The target is a CCXG family PEP-CTERM protein from an unclassified Oleiphilus, possibly just one domain of it.

Target sequence: MNSLNISDFSGFFSGNNTISHLSISLTSAISGSWGIEAGLDAGYGAALYVDGSLIENRTDDLWWQYNWNNSDVLSGTAGISAGSHTIDLYWAENCCNGYSSGRFTTDGGSTWQSLSVANIDAATVSEPATLALFGLGLLGLAGVRRFK

Starting minibinder: QKIEISEEEIEELIEQVKKHKDKNEILAFVSFRVDDDDDDDEETREKLQSLLQAYIELAQAQQ

Predicted structure:
């Protein structure tokens, strides 16, 4: 058994005649909807799960050719509520030494981020306090002016 | 030639995955490699597909 803690699911090489499991554990301070895509080189198929729910299952030869518009790209959406979540991707590769990558969106596909620890960290934190302080400041000013 | 990975070995790998659920991490497990010197690629494909499904079932049942 081989395991590897990685910082970015980008250009991952699984090798010939292997079964791979990539598991993402995250804790989010906010709720949102995530689009999740996996571009795979997986000759014996793949499956994508979020929180134990199957998002997509393939049993055909997957060769995304580094093209996110390829029909071989696994794709789906899931609710990422505040709290802990797991994203699980499973695939089996026969041959010919390809590379796999994952990406996600939190804005309905307008922008995409690589499935990296840094990008997941950025997507799972609360809105900056600056907007909240600005709103409180405006309310405070309105309240003072209404003193009689 | 045998593809031999026990249910206990699969469960041990799944336990390693579970240990990391409390922080933002990405773990990649390559459970095994099957070296098959048969010329019958269909037999190797069926074995790997069956093993993949068995692994998925065990991993998901322990979520």
């Amino acid at each position: 058994m081989n395991s590897l803690n990685i910082s970015d699911f980008s250009g991952f090489f699984s090798g010939n005649n292997t079964i791979s499991h990539l598991s993402i554990s995250l804790t989010s301070a906010i709720s949102g909807s995530w689009g999740i895509e996996a571009g795979l080189d997986a000759g014996y198929g793949a499956a994508l799960y979020v929180d134990g729910s199957l998002i997509e299952n393939r049993t055909d030869d997957l060769w995304w050719q580094y093209n996110w518009n390829n029909s071989d790209v696994l794709s789906g959406t899931a609710g990422i509520s505040a709290g802990s979540h797991t994203i699980d991707l499973y695939w089996a590769e026969n041959c010919c030494n390809g590379y796999s990558s994952g990406r996600f969106t939190t804005d309905g596909g307008s922008t995409w981020q690589s499935l990296s620890v840094a990008n997941i960290d950025a997507a799972t934190v609360s809105e900056p306090a600056t907007l909240a302080l600005f709103g409180l400041g405006l309310l405070g000013l309105a309240g003072v002016r209404r003193f009689k | 030639q045998k593809i031999e990975i026990s249910e206990e070995e699969i469960e041990e790998l799944i336990e390693q995955v579970k240990k990391h659920k409390d922080k933002n991490e990405i773990l990649a497990f390559v459970s095994f490699r099957v070296d098959d010197d048969d010329d019958d690629d269909e037999e190797t494909r069926e074995k790997l597909q069956s093993l993949l499904q068995a692994y998925i079932e065990l991993a998901q049942a322990q979520q």

Nothing here was measured: all structures and outcomes are computed predictions.

## Positions 28 and 33

The first mutant has leucine in place of Ala28 and proline in place of Arg33, both on the binder's strand. Ala28 makes a backbone hydrogen bond with the target's Leu4 and touches its Phe12, while Arg33 rests on its Thr18. Does the pair make a weaker binder?

Not weaker, just about equivalent in the prediction. Leu28 keeps the bond and adds the target's Ile6 and Leu22, while Pro33 only grazes its Asn17. A gain and a loss may cancel. The starting design remains the incumbent, the best so far.

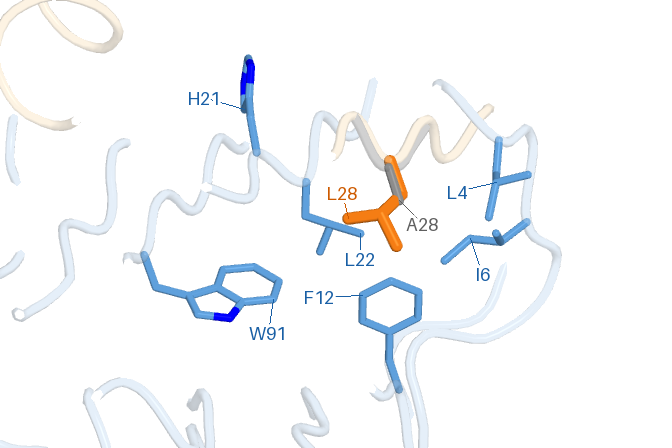
Leucine in place of Ala28 near the target's Leu4, Ile6, Phe12 and Leu22, with the old side chain gray, the new one orange and target residues blue. The close-ups each come from a single predicted structure, whose polar contacts are dashed; only those that persist from model to model count as bonds in the text.

## Position 45

Next comes glutamine in place of Arg45, which lies against the target's Tyr44 from the binder's second helix. True or false: this mutant binds less tightly than the incumbent?

False; predicted binding is roughly equal, and Arg45 stays. Glutamine reaches the same ring, so the positive charge seems dispensable.

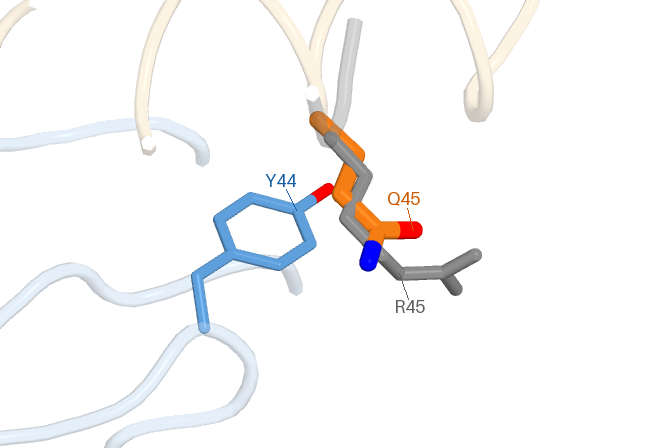
Glutamine in place of Arg45, beside the target's Tyr44.

## Positions 27 and 32

The strand receives isoleucine in place of Leu27 and tyrosine in place of Phe32. Leu27 touches the target's Asn5 and pairs with its Ser23 backbone; Phe32 contacts its Ile19. In which direction do these mutations push binding?

Nowhere much, by the prediction, and neither is kept. Ile27 retains only the backbone bond, Tyr32 skims the target's Asn17 and Thr18, and the binder's Arg33 leaves Thr18. The lost contacts apparently matter little.

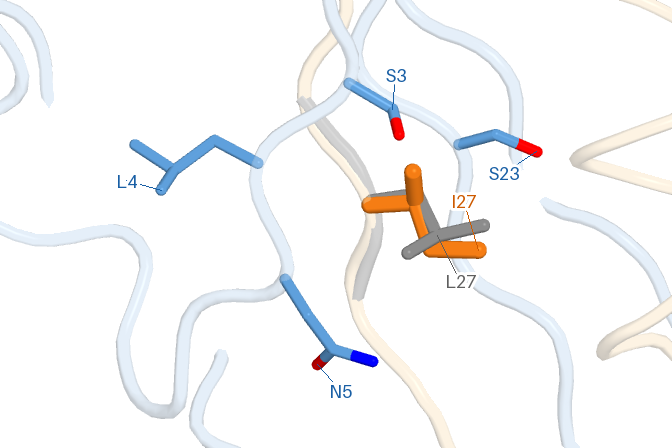
Isoleucine in place of Leu27, near the target's Asn5 and Ser23.

## Position 23

The first helix gets phenylalanine in place of Lys23, which only brushes the target's Ser25 and Leu26. Does this strengthen or weaken the complex?

It is predicted to do neither, so lysine stays. The ring makes only glancing contact with the target's Ser25 and Thr27, and probably finds nowhere to bury itself.

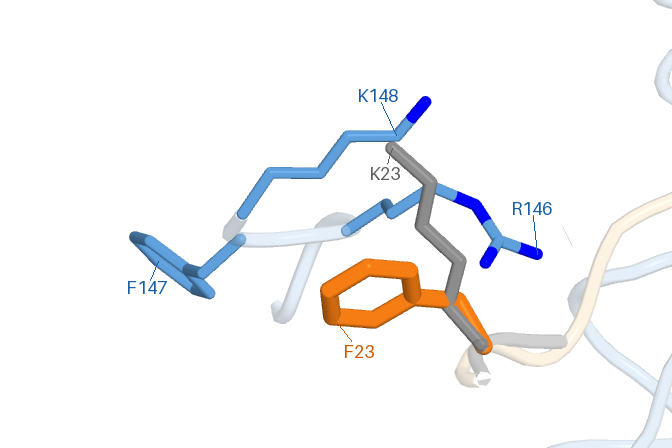
Phenylalanine in place of Lys23, with the target's Arg146, Phe147 and Lys148.

## Position 56

Now try phenylalanine in place of Ile56, which sits on the second helix against the target's Tyr49 and Tyr90. Is this neutral for binding?

No, it is predicted to be severely detrimental, and Ile56 stays. The mutant cannot be placed reliably on the target, so its contacts are unknown. Perhaps a rigid ring is too bulky for a spot that suits compact isoleucine.

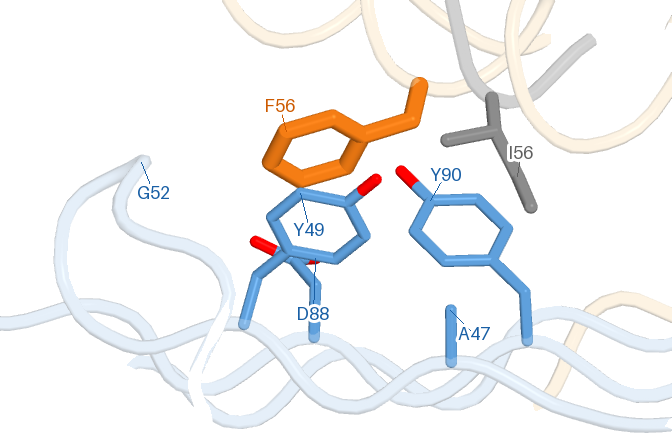
Phenylalanine in place of Ile56, near the target's Tyr49 and Tyr90.

## Position 55

Next door, the mutation is asparagine in place of Tyr55, which hydrogen-bonds to the target's His21 and lies against both His21 and Tyr90. Might this make a weaker binder?

Yes, a weaker one in the prediction, and the incumbent stands. Its binding arrangement is uncertain, but asparagine is probably too short to replace either the ring's broad surface or the hydroxyl's reach.

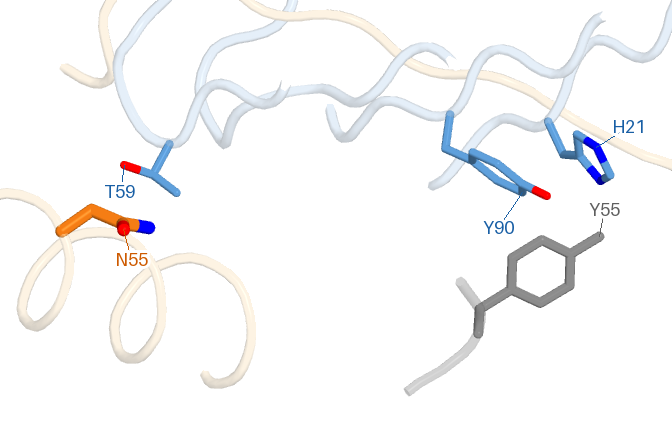
Asparagine in place of Tyr55, laid onto the earlier design's pose near the target's His21 and Tyr90.

## Position 48

This mutant has methionine in place of Leu48, a second-helix residue touching the target's Asn17, Ile19 and Tyr44. True or false: it binds less tightly than the incumbent?

False; it is predicted to bind more tightly and becomes the incumbent. Met48 trades the target's Ile19 for Thr18. The binder's strand adjusts too: Ser31 reaches the target's Met1, Phe32 replaces Arg33 against its Thr18, and Arg33 takes over Val34's backbone bond to its Asn17. A flexible, unbranched side chain may let helix and strand settle together.

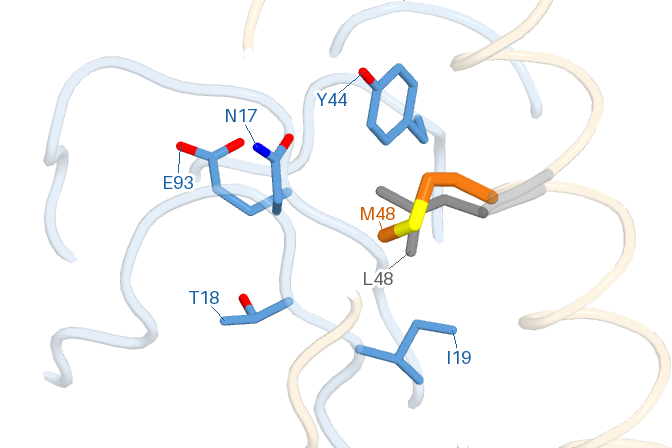
Methionine in place of Leu48, among the target's Asn17, Thr18, Ile19 and Tyr44.

## Positions 9 and 33

Consider serine in place of Glu9 with asparagine in place of Arg33. Glu9, on the first helix, touches the target's Met1, and Arg33 pairs with its Asn17 backbone. Which way does binding move?

Predicted binding stays put, so neither is adopted. Ser9 nearly loses touch with the target, while Asn33 preserves the backbone bond, which needs no arginine side chain.

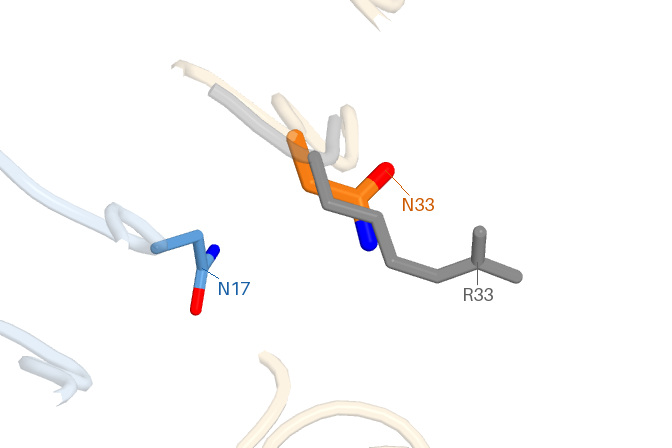
Asparagine in place of Arg33, beside the target's Asn17.

## Position 32

The strand now takes valine in place of Phe32, which rests on the target's Thr18. Is the complex strengthened or weakened?

Neither, as modelled, and Phe32 stays. Valine hardly reaches the target's Asn17 and Thr18, while the binder's Ser31 loses the target's Met1 and Met48 loses its Thr18. These contacts seem to contribute little.

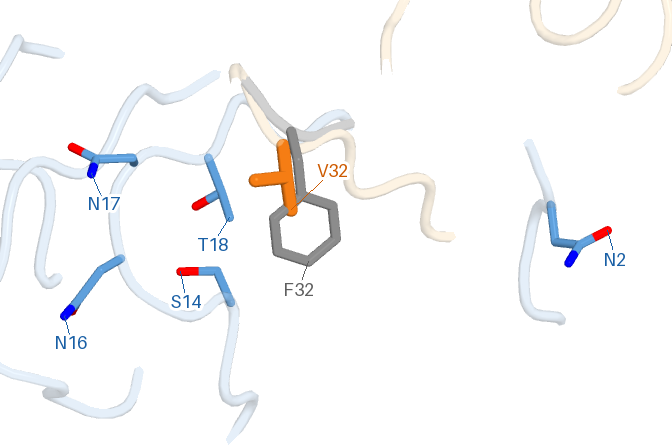
Valine in place of Phe32, near the target's Asn17 and Thr18.

## Position 52

Take phenylalanine in place of Leu52, which nestles from the second helix against the target's Ile19, Tyr90, Trp91 and Ala92. Is the change neutral?

Yes, about neutral in the prediction, so leucine remains. The ring keeps those partners and adds the target's Gly45 and Ala46, and the binder's Ile26 gains the target's Ile120. However, Val30 loses packing, and Arg33 and Arg45 lose hydrogen bonds to the target. The larger residue seems to fit at some cost elsewhere.

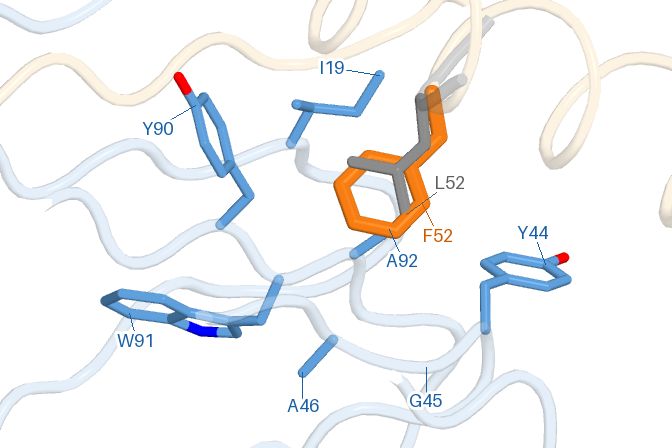
Phenylalanine in place of Leu52, among the target's Ile19, Gly45, Ala46, Tyr90, Trp91 and Ala92.

## Position 32 again

This time it is leucine in place of Phe32, the strand residue on the target's Thr18. Would you expect a weaker binder?

Not weaker, just equivalent as computed, and the incumbent holds. Leu32 touches the target's Ile19 and pairs with its backbone. The target's His21 exchanges the binder's Phe29 for Val17, and its Met1 loses Ser31. With tyrosine and valine also tolerated, position 32 looks undemanding.

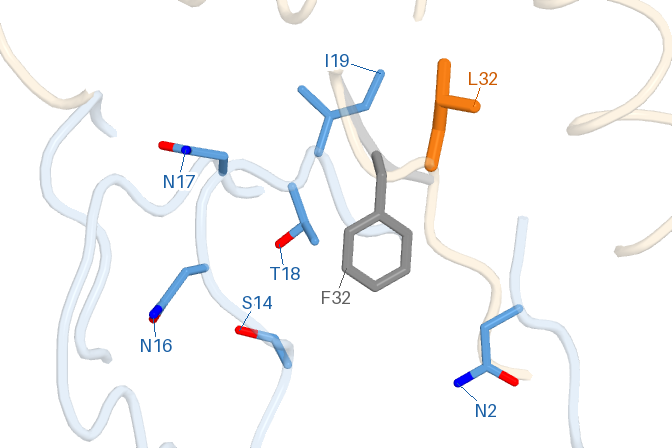
Leucine in place of Phe32, near the target's Thr18 and Ile19.

## Position 60

Late in the second helix comes alanine in place of Gln60, which leans on the target's Tyr49 and hydrogen-bonds to its Tyr90. True or false: the mutant binds less tightly?

True, it is predicted to bind less tightly, and Gln60 stays. Alanine makes no lasting contact, and the binder's Phe29 and Met48 lose the target's His21 and Thr18, respectively. Glutamine's length and amide probably secure this end of the helix.

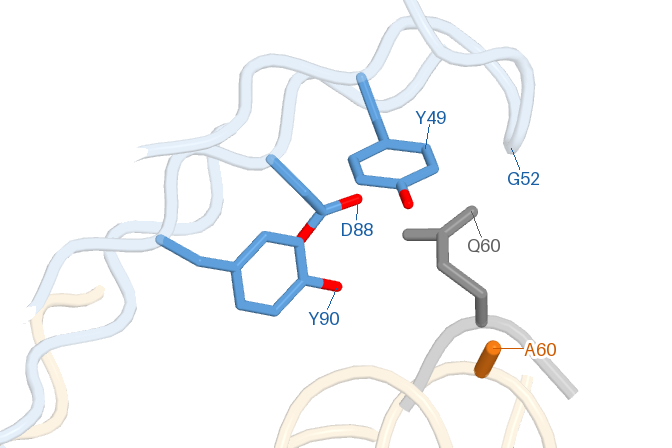
Alanine in place of Gln60, near the target's Tyr49 and Tyr90.

## Position 33

Here the strand carries tyrosine in place of Arg33, whose backbone pairs with the target's Asn17. In which direction does this push binding?

Downward, in the prediction, so arginine stays. Tyr33 has no stable partner, the binder shifts, and its Asn24 lets go of the target's Leu26, Thr27 and Ile120. Proline and asparagine were tolerated here in double mutants, and the contacts do not explain why tyrosine differs.

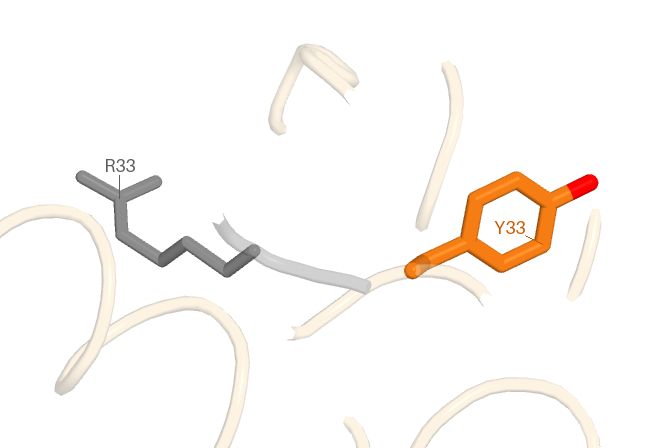
Tyrosine in place of Arg33, with the old binder laid onto the new pose and no target residue close enough to draw.

## Position 26

The loop before the strand gets threonine in place of Ile26, which pairs with the target's Ile6 backbone and packs among its Ile6, Leu22, Ile24, Ser116 and Val117. Does this strengthen or weaken the complex?

It strengthens the predicted complex, giving a new incumbent. The binder shifts, and Thr26 pairs with the target's Ser25 backbone and touches its Val117 and Ile120. The binder's Asn24 loses contacts, but its first helix gains some: Val17 meets the target's His21, while His20 and Lys21 hydrogen-bond to its Ser3 and Ser23, respectively.

The binder's Leu27 now fills the vacated hydrophobic site. A more polar residue at 26 may favor sliding the strand along by one position, into a better overall fit.

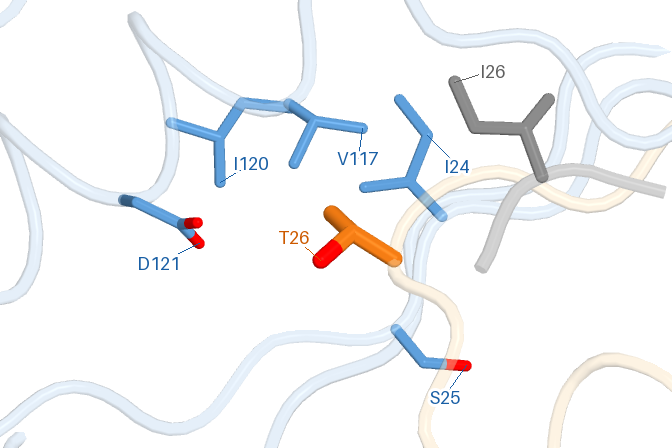
Threonine in place of Ile26, with the old binder laid onto the new pose near the target's Ser25, Val117 and Ile120.

## Position 27

Isoleucine in place of Leu27 returns in a new setting, where leucine touches the target's Ile6, Ser7, Asp8, Leu22, Ile24 and Val117. Is it a neutral change?

Yes, predicted binding is about the same, and Leu27 stays. Isoleucine fills much the same site and pairs with the target's Ile6 backbone, though the binder's Phe29 loses Ile6. Either aliphatic shape seems adequate.

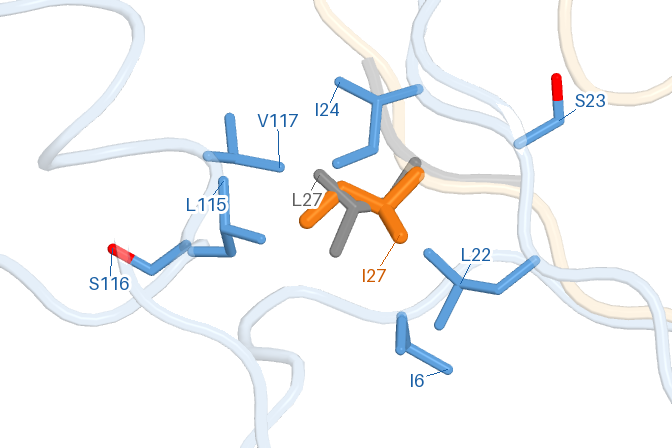
Isoleucine in place of Leu27, among the target's Ile6, Leu22, Ile24, Ser116 and Val117.

## Positions 31 and 36

This mutant combines asparagine in place of Ser31 with valine in place of Asp36. On the strand, Ser31 pairs with the target's Asn2 backbone and both touches and hydrogen-bonds to its Ser20. In the following loop, Asp36 scarcely meets the target's Asn17. Is the result a weaker binder?

Not weaker; far stronger, in fact, by the prediction, and both mutations are kept. Asn31 retains serine's contacts, adds hydrogen bonds to the target's Asn2 and Ser14 backbone, and touches its Thr18. Val36 settles against the target's Asn17, and the binder's Leu27 gains a backbone bond to the target's Ile6 among other adjustments.

An amide can both donate and accept hydrogen bonds in this polar patch, while valine removes a charge from an acidic loop. Either could help, and neither is tested alone.

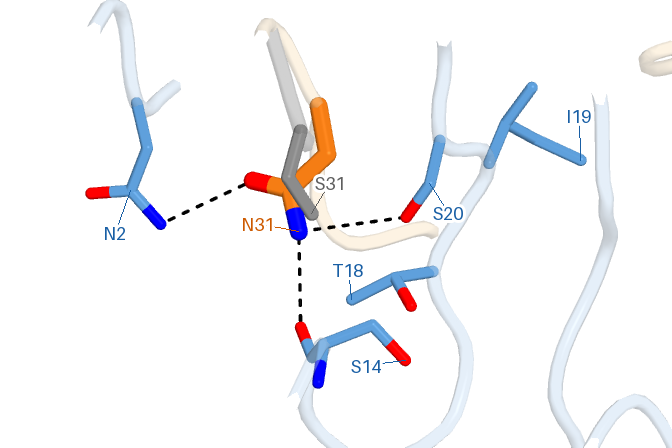
Asparagine in place of Ser31, among the target's Asn2, Ser14, Thr18 and Ser20.

## What the target wants

The best design carries Thr26, Asn31, Val36 and Met48. Its interface is modelled confidently, and its predicted binding is far better than the starting design's.

Final sequence: QKIEISEEEIEELIEQVKKHKDKNETLAFVNFRVDVDDDDDEETREKMQSLLQAYIELAQAQQ

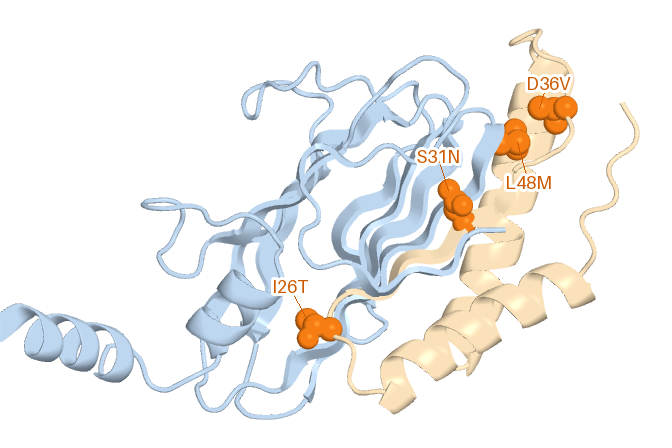
The whole final complex, with the target pale blue, the binder pale orange and side chains that differ from the start as orange spheres.

The predictions favor a binder strand that pairs along both edges, with the target's Asn2 to Ile6 on one side and its Asn17 to Ser25 on the other. They favor threonine at binder position 26, leucine or isoleucine at 27 in the hydrophobic site, and asparagine at 31 together with valine at 36.

On the second helix, they favor flexible methionine at 48 and a hydrophobic residue, leucine or phenylalanine, at 52. Around the target's His21, Tyr49 and Tyr90, they favor aromatic Tyr55, compact Ile56 and hydrogen-bonding Gln60.

Binder positions 23, 32 and 45 look tolerant, and added bulk brings no predicted gain at 23 or 52. The predictions argue against shortening Tyr55 or Gln60, against tyrosine at 33 and, most strongly, against phenylalanine at 56.